User: What surface does this nanobody cover on its target, a response regulator receiver domain-containing protein from Rhizobiaceae?

Target: MLVLIVDPEYLVALDGEQVLSDALECDVQIAMPRDYHAALETHRFDVVLIDVRVVQDDVADAAQRIAAAGANVVLSSLSHVNANGFAAWPGAPVVLKPFDDKTLIEAVKNAATNDRDVSSPPA

Starting nanobody: QVQLQESGGGLVQAGGSLKLSCTASGLTGPIYRAGWFRQIARKKREFVASIKVSDGSTNYLDSVKGRFIISRDDAKNTLYLQMNSLKPEDTAVYYCAALVFYYEGGELQESEYWGQGTQVTVSS

The two are predicted to dock like this:
């Protein structure tokens, strides 16, 4: 499993990398906000963990790019108002910062194994 | 104003040791995570070592594991990097960094601070 972490603060991304690498059989790459579009083109990620502040100005573009790269998203946020979801991106799971290890691990595992296919085939 | 200042760099022979220090001043809150990074000439900055303050857990770049030891003196707000068995490949500018979480106006904030760097040169 390959995970991309995108955060404005490099040491936050390192905190996430340490938690995930210690707990999961995964490789982690870190991109700064200005570089994540290029990172998505260079590798095929299973999960993108990305801070809401990186995507909030154009959620539709971010969602399209991440989906086109074949990855599932997990959002991170400093703000507790996003704990039950980020209103601009309904359905995307949210983890709060500073990261709780168990919460982050579970969110990434669920995203990595989550099949976005509907339960019924097209008629 | 928050400042991080590195010291302890210099010229050392291969196989030798250096101890880097990084002192923080003007912090608005406790350090959550701190670390050392390096920039080798013509390459991107790379992670070297970090320490999470709450539990003291550490992480190291594979090529320095077993040779470098990160530590802190909480009372002095000082971060250290003990570098042993130095190799010419370790020649770089070494930077310290610190991550702080704090409340401002009832909202949680995060800030990351960087030092200006100290040169380490390892001769063969």
């Amino acid at each position: 499993m390959l995970v991309l972490i995108v955060d404005p603060e490099y040491l936050v991304a390192l905190d996430g990398e340490q938690v995930l690498s210690d707990a999961l059989e995964c490789d982690v790459q870190i991109a700064m906000p200005r570089d994540y579009h290029a990172a998505l083109e260079t590798h095929r990620f299973d999960v993108v963990l990305i801070d809401v502040r990186v995507v909030q100005d154009d959620v539709a573009d971010a969602a399209q790019r991440i989906a086109a790269a074949g990855a599932n998203v997990v959002l991170s946020s400093l703000s507790h108002v996003n704990a039950n979801g980020f209103a601009a991106w309904p359905g995307a799971p949210v983890v709060l910062k500073p990261f709780d290890d168990k919460t982050l691990i579970e969110a990434v595992k669920n995203a990595a194994t989550n099949d976005r296919d509907v339960s019924s085939p097209p008629a | 104003q928050v400042q991080l200042q590195e010291s302890g760099g210099g010229l050392v022979q291969a196989g030798g040791s250096l101890k880097l220090s990084c002192t923080a001043s003007g912090l608005t809150g406790p350090i959550y995570r701190a670390g050392w990074f390096r920039q080798i000439a013509r390459k991107k900055r790379e992670f070297v070592a970090s320490i999470k303050v709450s539990d003291g857990s550490t992480n190291y770049l594979d090529s320095v594991k077993g040779r470098f030891i990160i530590s802190r003196d909480d009372a002095k707000n000082t971060l250290y990097l003990q570098m042993n068995s130095l190799k010419p490949e370790d020649t770089a500018v070494y930077y310290c960094a610190a991550l702080v979480f704090y409340y401002e106006g009832g909202e949680l904030q995060e800030s990351e601070y960087w030092g200006q760097g100290t040169q380490v040169t390892v001769s063969s």

Model: It covers a helix bearing hydrophobic Tyr10, Leu11, Val12 and Leu14 and polar Asp15 and Gln18, along with nearby Glu9, Leu78, Lys97 and Pro98. The structures and binding effects are all computed, not measured, and may be mistaken. Numbering is sequential along each chain, with no antibody scheme. Each mutant is compared with its template, the best design so far.

User: What does Glu110Leu in the binder's CDR3 do?

Model: It ranks far lower than the starting design. Glu110 sits close to the target's acidic Asp7, Glu9 and Asp51, but forms a salt bridge with Lys97 and rests against Leu78. Leucine only grazes this patch, and binder Phe101 and Leu108 also lose contact with Leu78. A purely hydrophobic side chain seems ill suited to such polar surroundings.

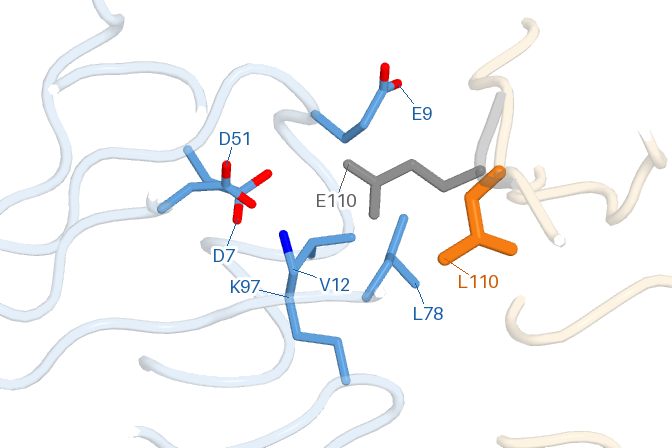
Glu110Leu near target Glu9, Leu78 and Lys97, with the old side chain gray, the new one orange and target residues blue. In every panel, a dashed line is a polar contact in that particular model; the discussion ignores those that don't recur across predictions.

User: What about Arg33Val with Leu99Thr?

Model: Predicted affinity is much lower. In CDR1, Arg33 pairs with target Asp15 and hydrogen-bonds to Gln18, whereas valine just touches Leu11. In CDR3, Leu99 covers target Leu11 and Val12, while the smaller threonine reaches only Val12. Either loss could be responsible.

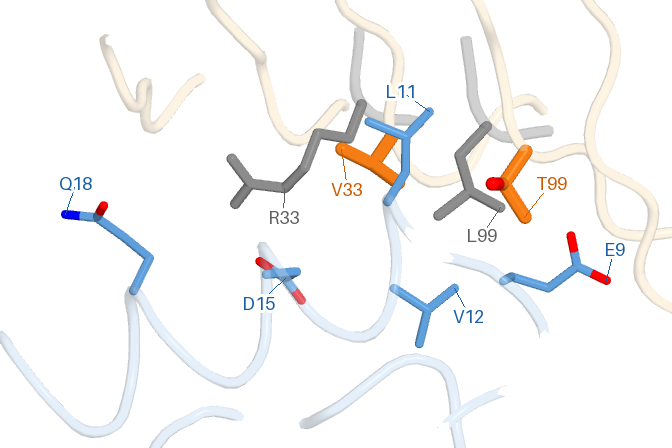
Arg33Val and Leu99Thr with target Leu11, Val12, Asp15 and Gln18.

User: And Tyr32Phe with Glu107Asn?

Model: This mutant ranks about the same, so the template stays. Phenylalanine gives up tyrosine's hydrogen bond to target Asp15 but still lies against Asp15 and Pro98, suggesting that the hydroxyl is dispensable. Binder Glu107 only brushes target Ser79, so asparagine has little to lose there.

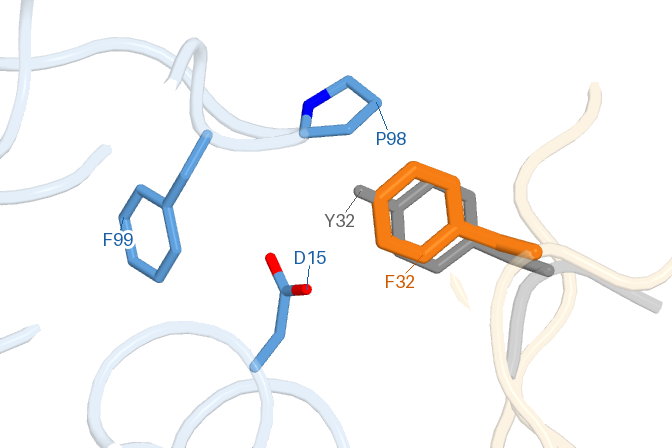
Tyr32Phe beside target Asp15, Pro98 and Phe99.

User: How do Tyr32Asp, Ala98Arg and Leu99Lys fare together?

Model: They rank far lower, and the complex cannot be modelled reliably. Judging from the template, they would put an acid beside target Asp15 and positive charges by hydrophobic Leu11 and Val12. Each looks unfavorable, but their effects cannot be separated.

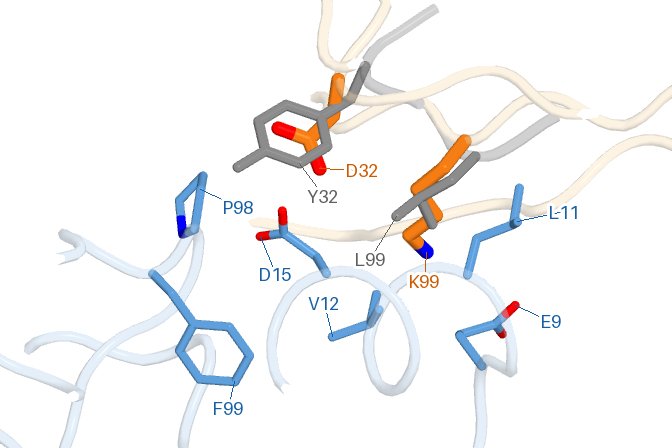
Leu99Lys and Tyr32Asp with target Leu11, Val12, Asp15 and Pro98.

User: What happens with Lys52Asn and Ser57Asn in CDR2?

Model: Predicted affinity falls sharply. Lys52's salt bridge to target Asp15 and Ser57's hydrogen bond to Gln18 both disappear, and neither asparagine makes a substantial contact. Binder Tyr32 also stops packing against Asp15. Losing these links to the helix's polar side probably explains the drop.

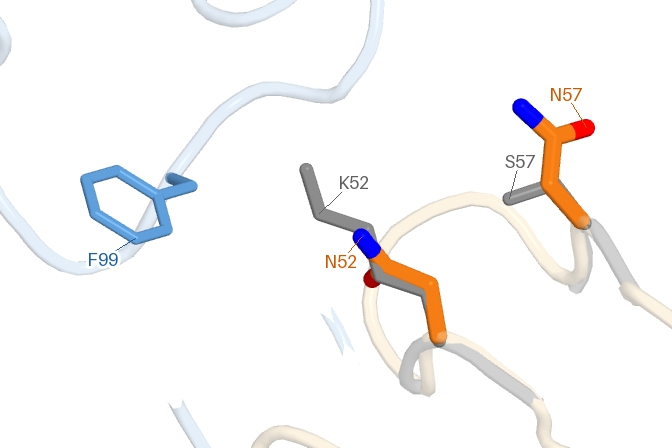
Lys52Asn and Ser57Asn near target Phe99, with the old binder laid onto the new pose.

User: Does Ser111Tyr change anything?

Model: The ranking is essentially unchanged, and the mutation is not kept. Serine skims target Glu9, and tyrosine finds no lasting partner. Elsewhere, binder Lys44 gains a salt bridge to target Asp35 and the framework's packing shifts, with no evident net benefit.

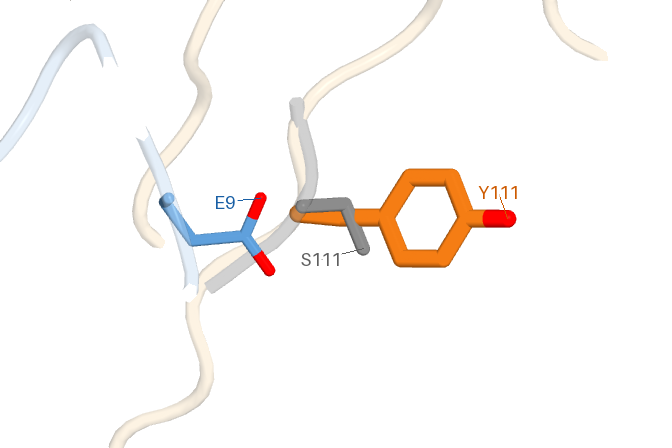
Ser111Tyr beside target Glu9.

User: What about Leu99Arg alone?

Model: It ranks far lower, with no dependable placement on the target. Leucine lies on target Leu11 and Val12, and burying a charge against those hydrocarbon side chains is likely to be costly.

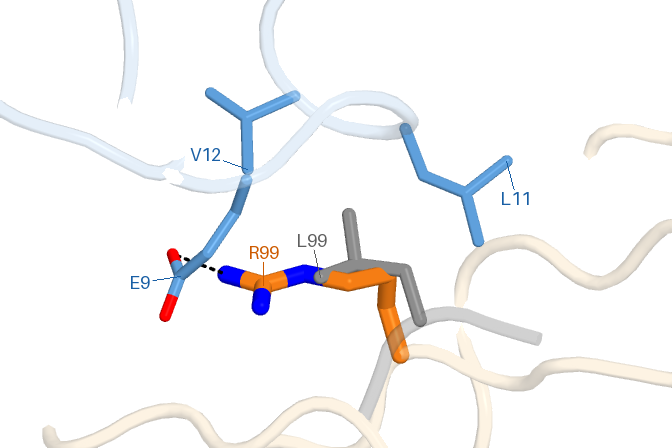
Leu99Arg with target Glu9, Leu11 and Val12.

User: And Tyr32Phe, Leu99Ile and Glu110Ser together?

Model: This mutant ranks higher and becomes the template. Phe32 keeps the ring contacts, while Ile99 touches target Glu9 as well as Leu11 and Val12. Ser110 gives up the Lys97 salt bridge, but stays against Leu78 and hydrogen-bonds to Glu9, which glutamate would repel. Binder Glu112 also no longer holds its charge close to Glu9. Easing repulsion while keeping a polar contact is a plausible explanation, though no single mutation can be credited.

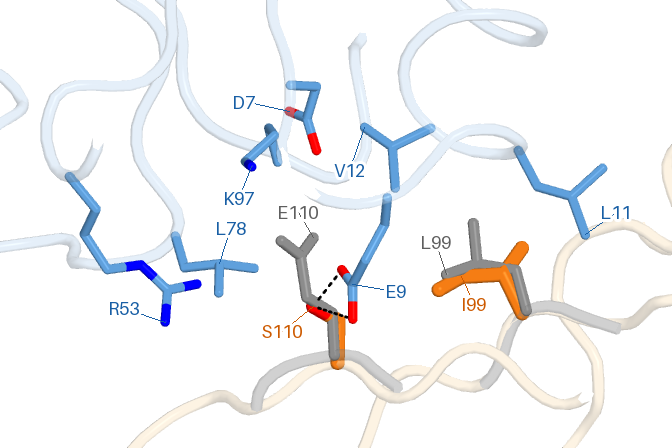
Glu110Ser and Leu99Ile with target Glu9, Leu11, Val12, Leu78 and Lys97.

User: What does Phe101Trp do?

Model: Predicted affinity is far lower than the new template's. There, binder Phe101 nestles among target Val12, Leu78, Lys97 and Pro98. Tryptophan retains only Pro98, so its larger ring apparently cannot settle into the same space.

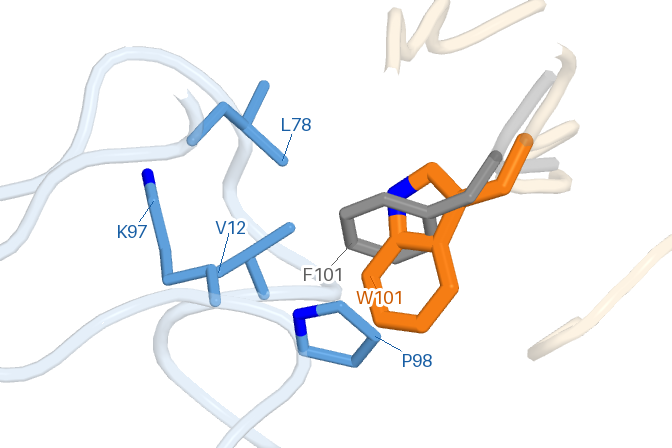
Phe101Trp among target Val12, Leu78, Lys97 and Pro98.

User: How about Arg33Asn, Ala97Tyr and Glu112Tyr?

Model: The combination ranks much lower, and its binding geometry is uncertain. It removes Arg33's charge pairing with target Asp15 and the Glu112 carboxylate that hydrogen-bonds to the backbone of target Tyr10 and Leu11. A ring replacing the binder's small Ala97 may also crowd Leu11. Any of these could contribute.

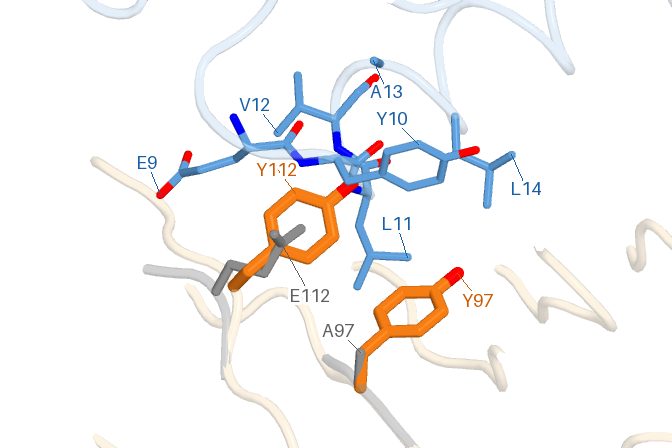
Glu112Tyr and Ala97Tyr near target Glu9, Tyr10, Leu11 and Leu14, with the mutant laid onto the template's pose.

User: And Ile99Tyr with Glu112Pro?

Model: Predicted affinity is much lower, and no trustworthy pose emerges. Tyrosine may be too bulky for isoleucine's place on target Leu11 and Val12. Proline cannot reproduce glutamate's hydrogen bonds to the start of the helix, and it restricts the binder's backbone.

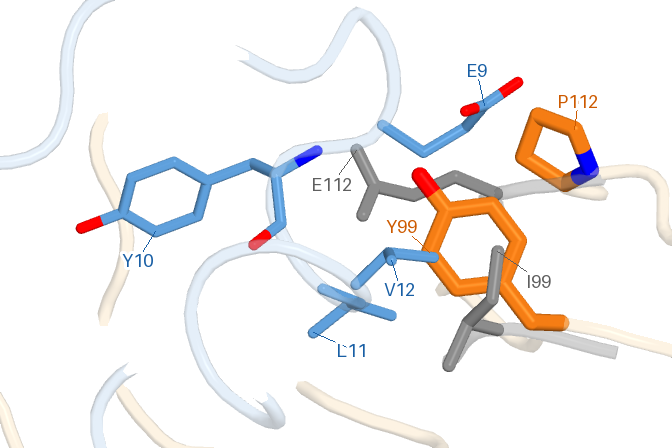
Ile99Tyr and Glu112Pro with target Glu9, Tyr10, Leu11 and Val12.

User: What comes of Ser57Pro with Ser110Asn?

Model: It ranks lower. Ser57 hardly reaches target Gln18 in this template, so proline costs little direct contact, although it could alter the loop. Asn110 still meets target Leu78 but lacks serine's hydrogen bond to Glu9, and binder Glu112 again brings its charge near Glu9. Those changes may matter more, but neither mutation is isolated.

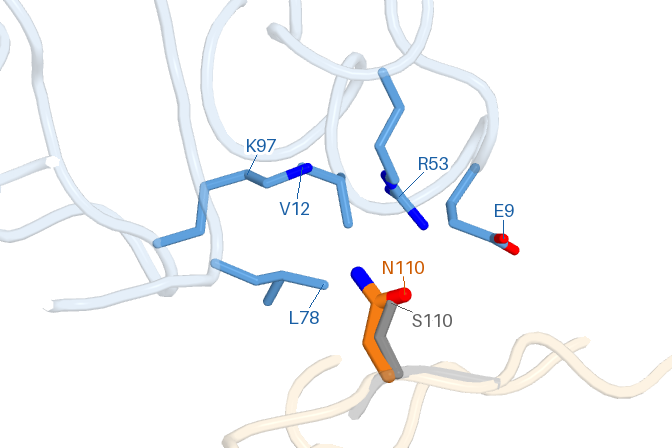
Ser110Asn with target Glu9, Leu78 and Lys97.

User: What about Phe101Ile?

Model: This one ranks far lower and cannot be positioned with confidence. Isoleucine is hydrophobic too, but its short, branched shape probably cannot span target Val12, Leu78, Lys97 and Pro98 as the flat phenyl ring does.

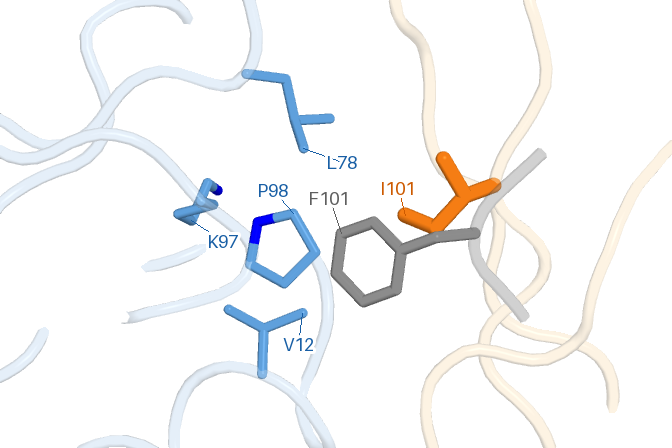
Phe101Ile among target Val12, Leu78, Lys97 and Pro98.

User: How does Asn59His fare?

Model: Predicted affinity is higher, and His59 joins the template. Asparagine at this CDR2 position simply rests against target Gln18, whereas histidine touches and hydrogen-bonds to both Gln18 and Asp22. Its ring, with two nitrogens, seems suited to bridging successive turns of the helix. Binder Arg33 and Ser50 also gain contacts with Gln18, and binder Ala97 settles against Leu11.

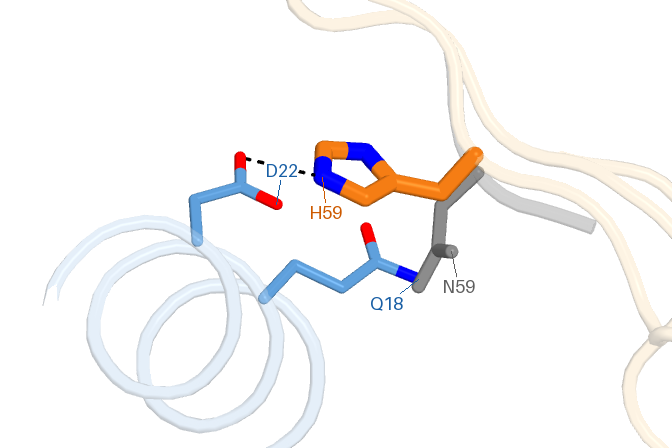
Asn59His beside target Gln18 and Asp22.

User: And Lys52Arg with Ile99Leu?

Model: The pair ranks higher, so both are carried forward. Lys52 bridges to target Asp15 and Asp101 in the template, while arginine pairs only with Asp101. The restored Leu99 keeps target Leu11 and Val12 but leaves Glu9, which gains a hydrogen bond from the backbone of binder Ser111. These contacts do not clearly explain the improvement.

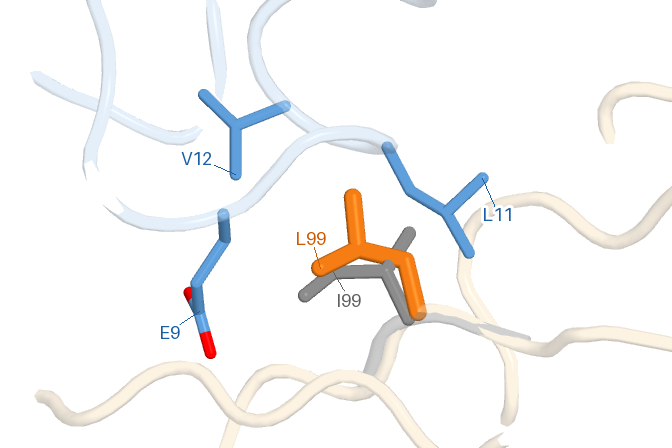
Ile99Leu with target Glu9, Leu11 and Val12.

User: What do Arg33Asn, Leu99Met and Phe101Leu do?

Model: Together they make predicted affinity far lower. Asn33 hydrogen-bonds to the backbone of target Leu11 but abandons Asp15 and Gln18, and binder His59 loses its hydrogen bond to Gln18. Leu101 keeps target Pro98 but misses Leu78 and Lys97. Met99 preserves the hydrophobic contacts, so positions 33 and 101 are the likelier causes, even though binder Arg52 picks up Asp15.

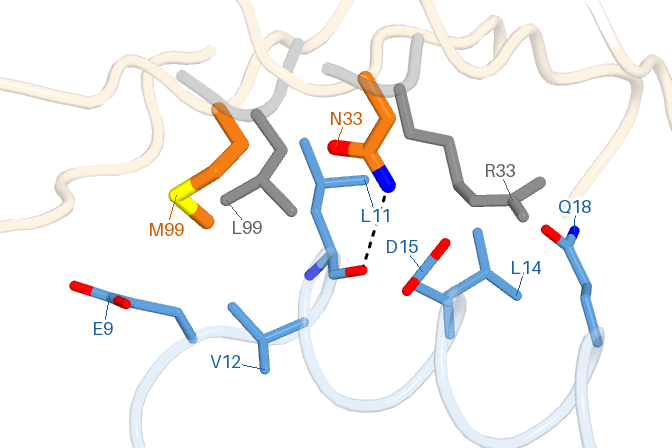
Leu99Met and Arg33Asn with target Leu11, Val12, Asp15 and Gln18.

User: How about Phe32Lys, Arg52Val and Glu112Asp?

Model: The mutant ranks far lower. Lys32 adds a salt bridge to target Asp15 and a hydrogen bond to the backbone of target Phe99, but Val52 loses the link to Asp101. The shorter Asp112 still bonds to the helix backbone, yet gives up packing on Tyr10. Binder positions 111 and 112 lose their backbone hydrogen bonds to Glu9, and Ser110 leaves Leu78. The losses appear to outweigh the new contacts.

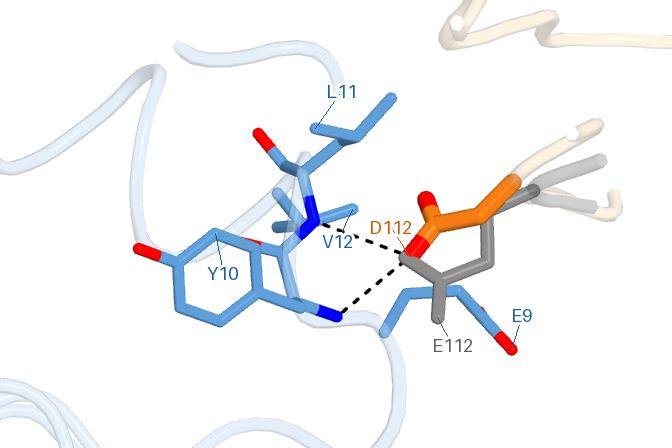
Glu112Asp with target Glu9, Tyr10, Leu11 and Val12.

User: Which design ranks highest overall?

Model: The template carrying Tyr32Phe, Lys52Arg, Asn59His and Glu110Ser, with position 99 back at leucine. It ranks far higher than the start, and its interface is predicted with confidence.

Final nanobody: QVQLQESGGGLVQAGGSLKLSCTASGLTGPIFRAGWFRQIARKKREFVASIRVSDGSTHYLDSVKGRFIISRDDAKNTLYLQMNSLKPEDTAVYYCAALVFYYEGGELQSSEYWGQGTQVTVSS

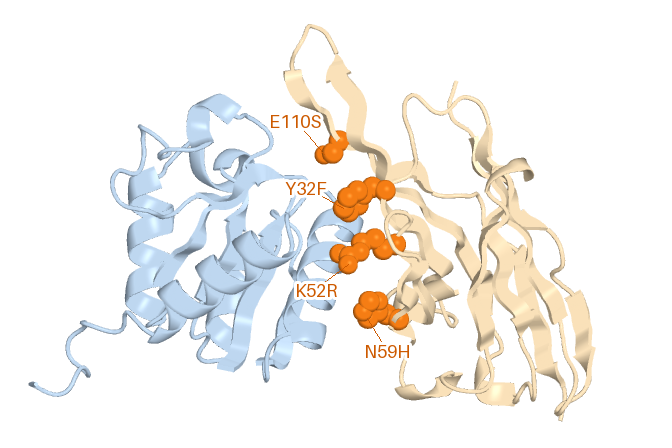
The whole final complex, with the target pale blue, the binder pale orange and side chains that differ from the start as orange spheres.

User: What does this target want from a binder?

Model: The predictions favor a closely fitted hydrophobic center. That means leucine or isoleucine at binder position 99 against target Leu11 and Val12, and phenylalanine at 101 among Leu78, Lys97 and Pro98. An aromatic ring at 32 lies on Asp15 and Pro98, while framework Phe37 and Phe47, never varied, cover the patch formed by Tyr10, Leu11 and Leu14.

Around that center, they favor polar partners for a largely acidic rim: binder Arg33 for target Asp15 and Gln18, a positive residue at 52 for Asp15 or Asp101, His59 for Gln18 and Asp22, a small hydrogen-bonding serine at 110 for Glu9, and Glu112 for the backbone at the start of the helix.

They disfavor a positive charge at 99, tryptophan or an aliphatic residue at 101, and leucine at 110. Combined mutants also argue against a bulky ring at 99 and against stripping the charges from 33, 52 or 112.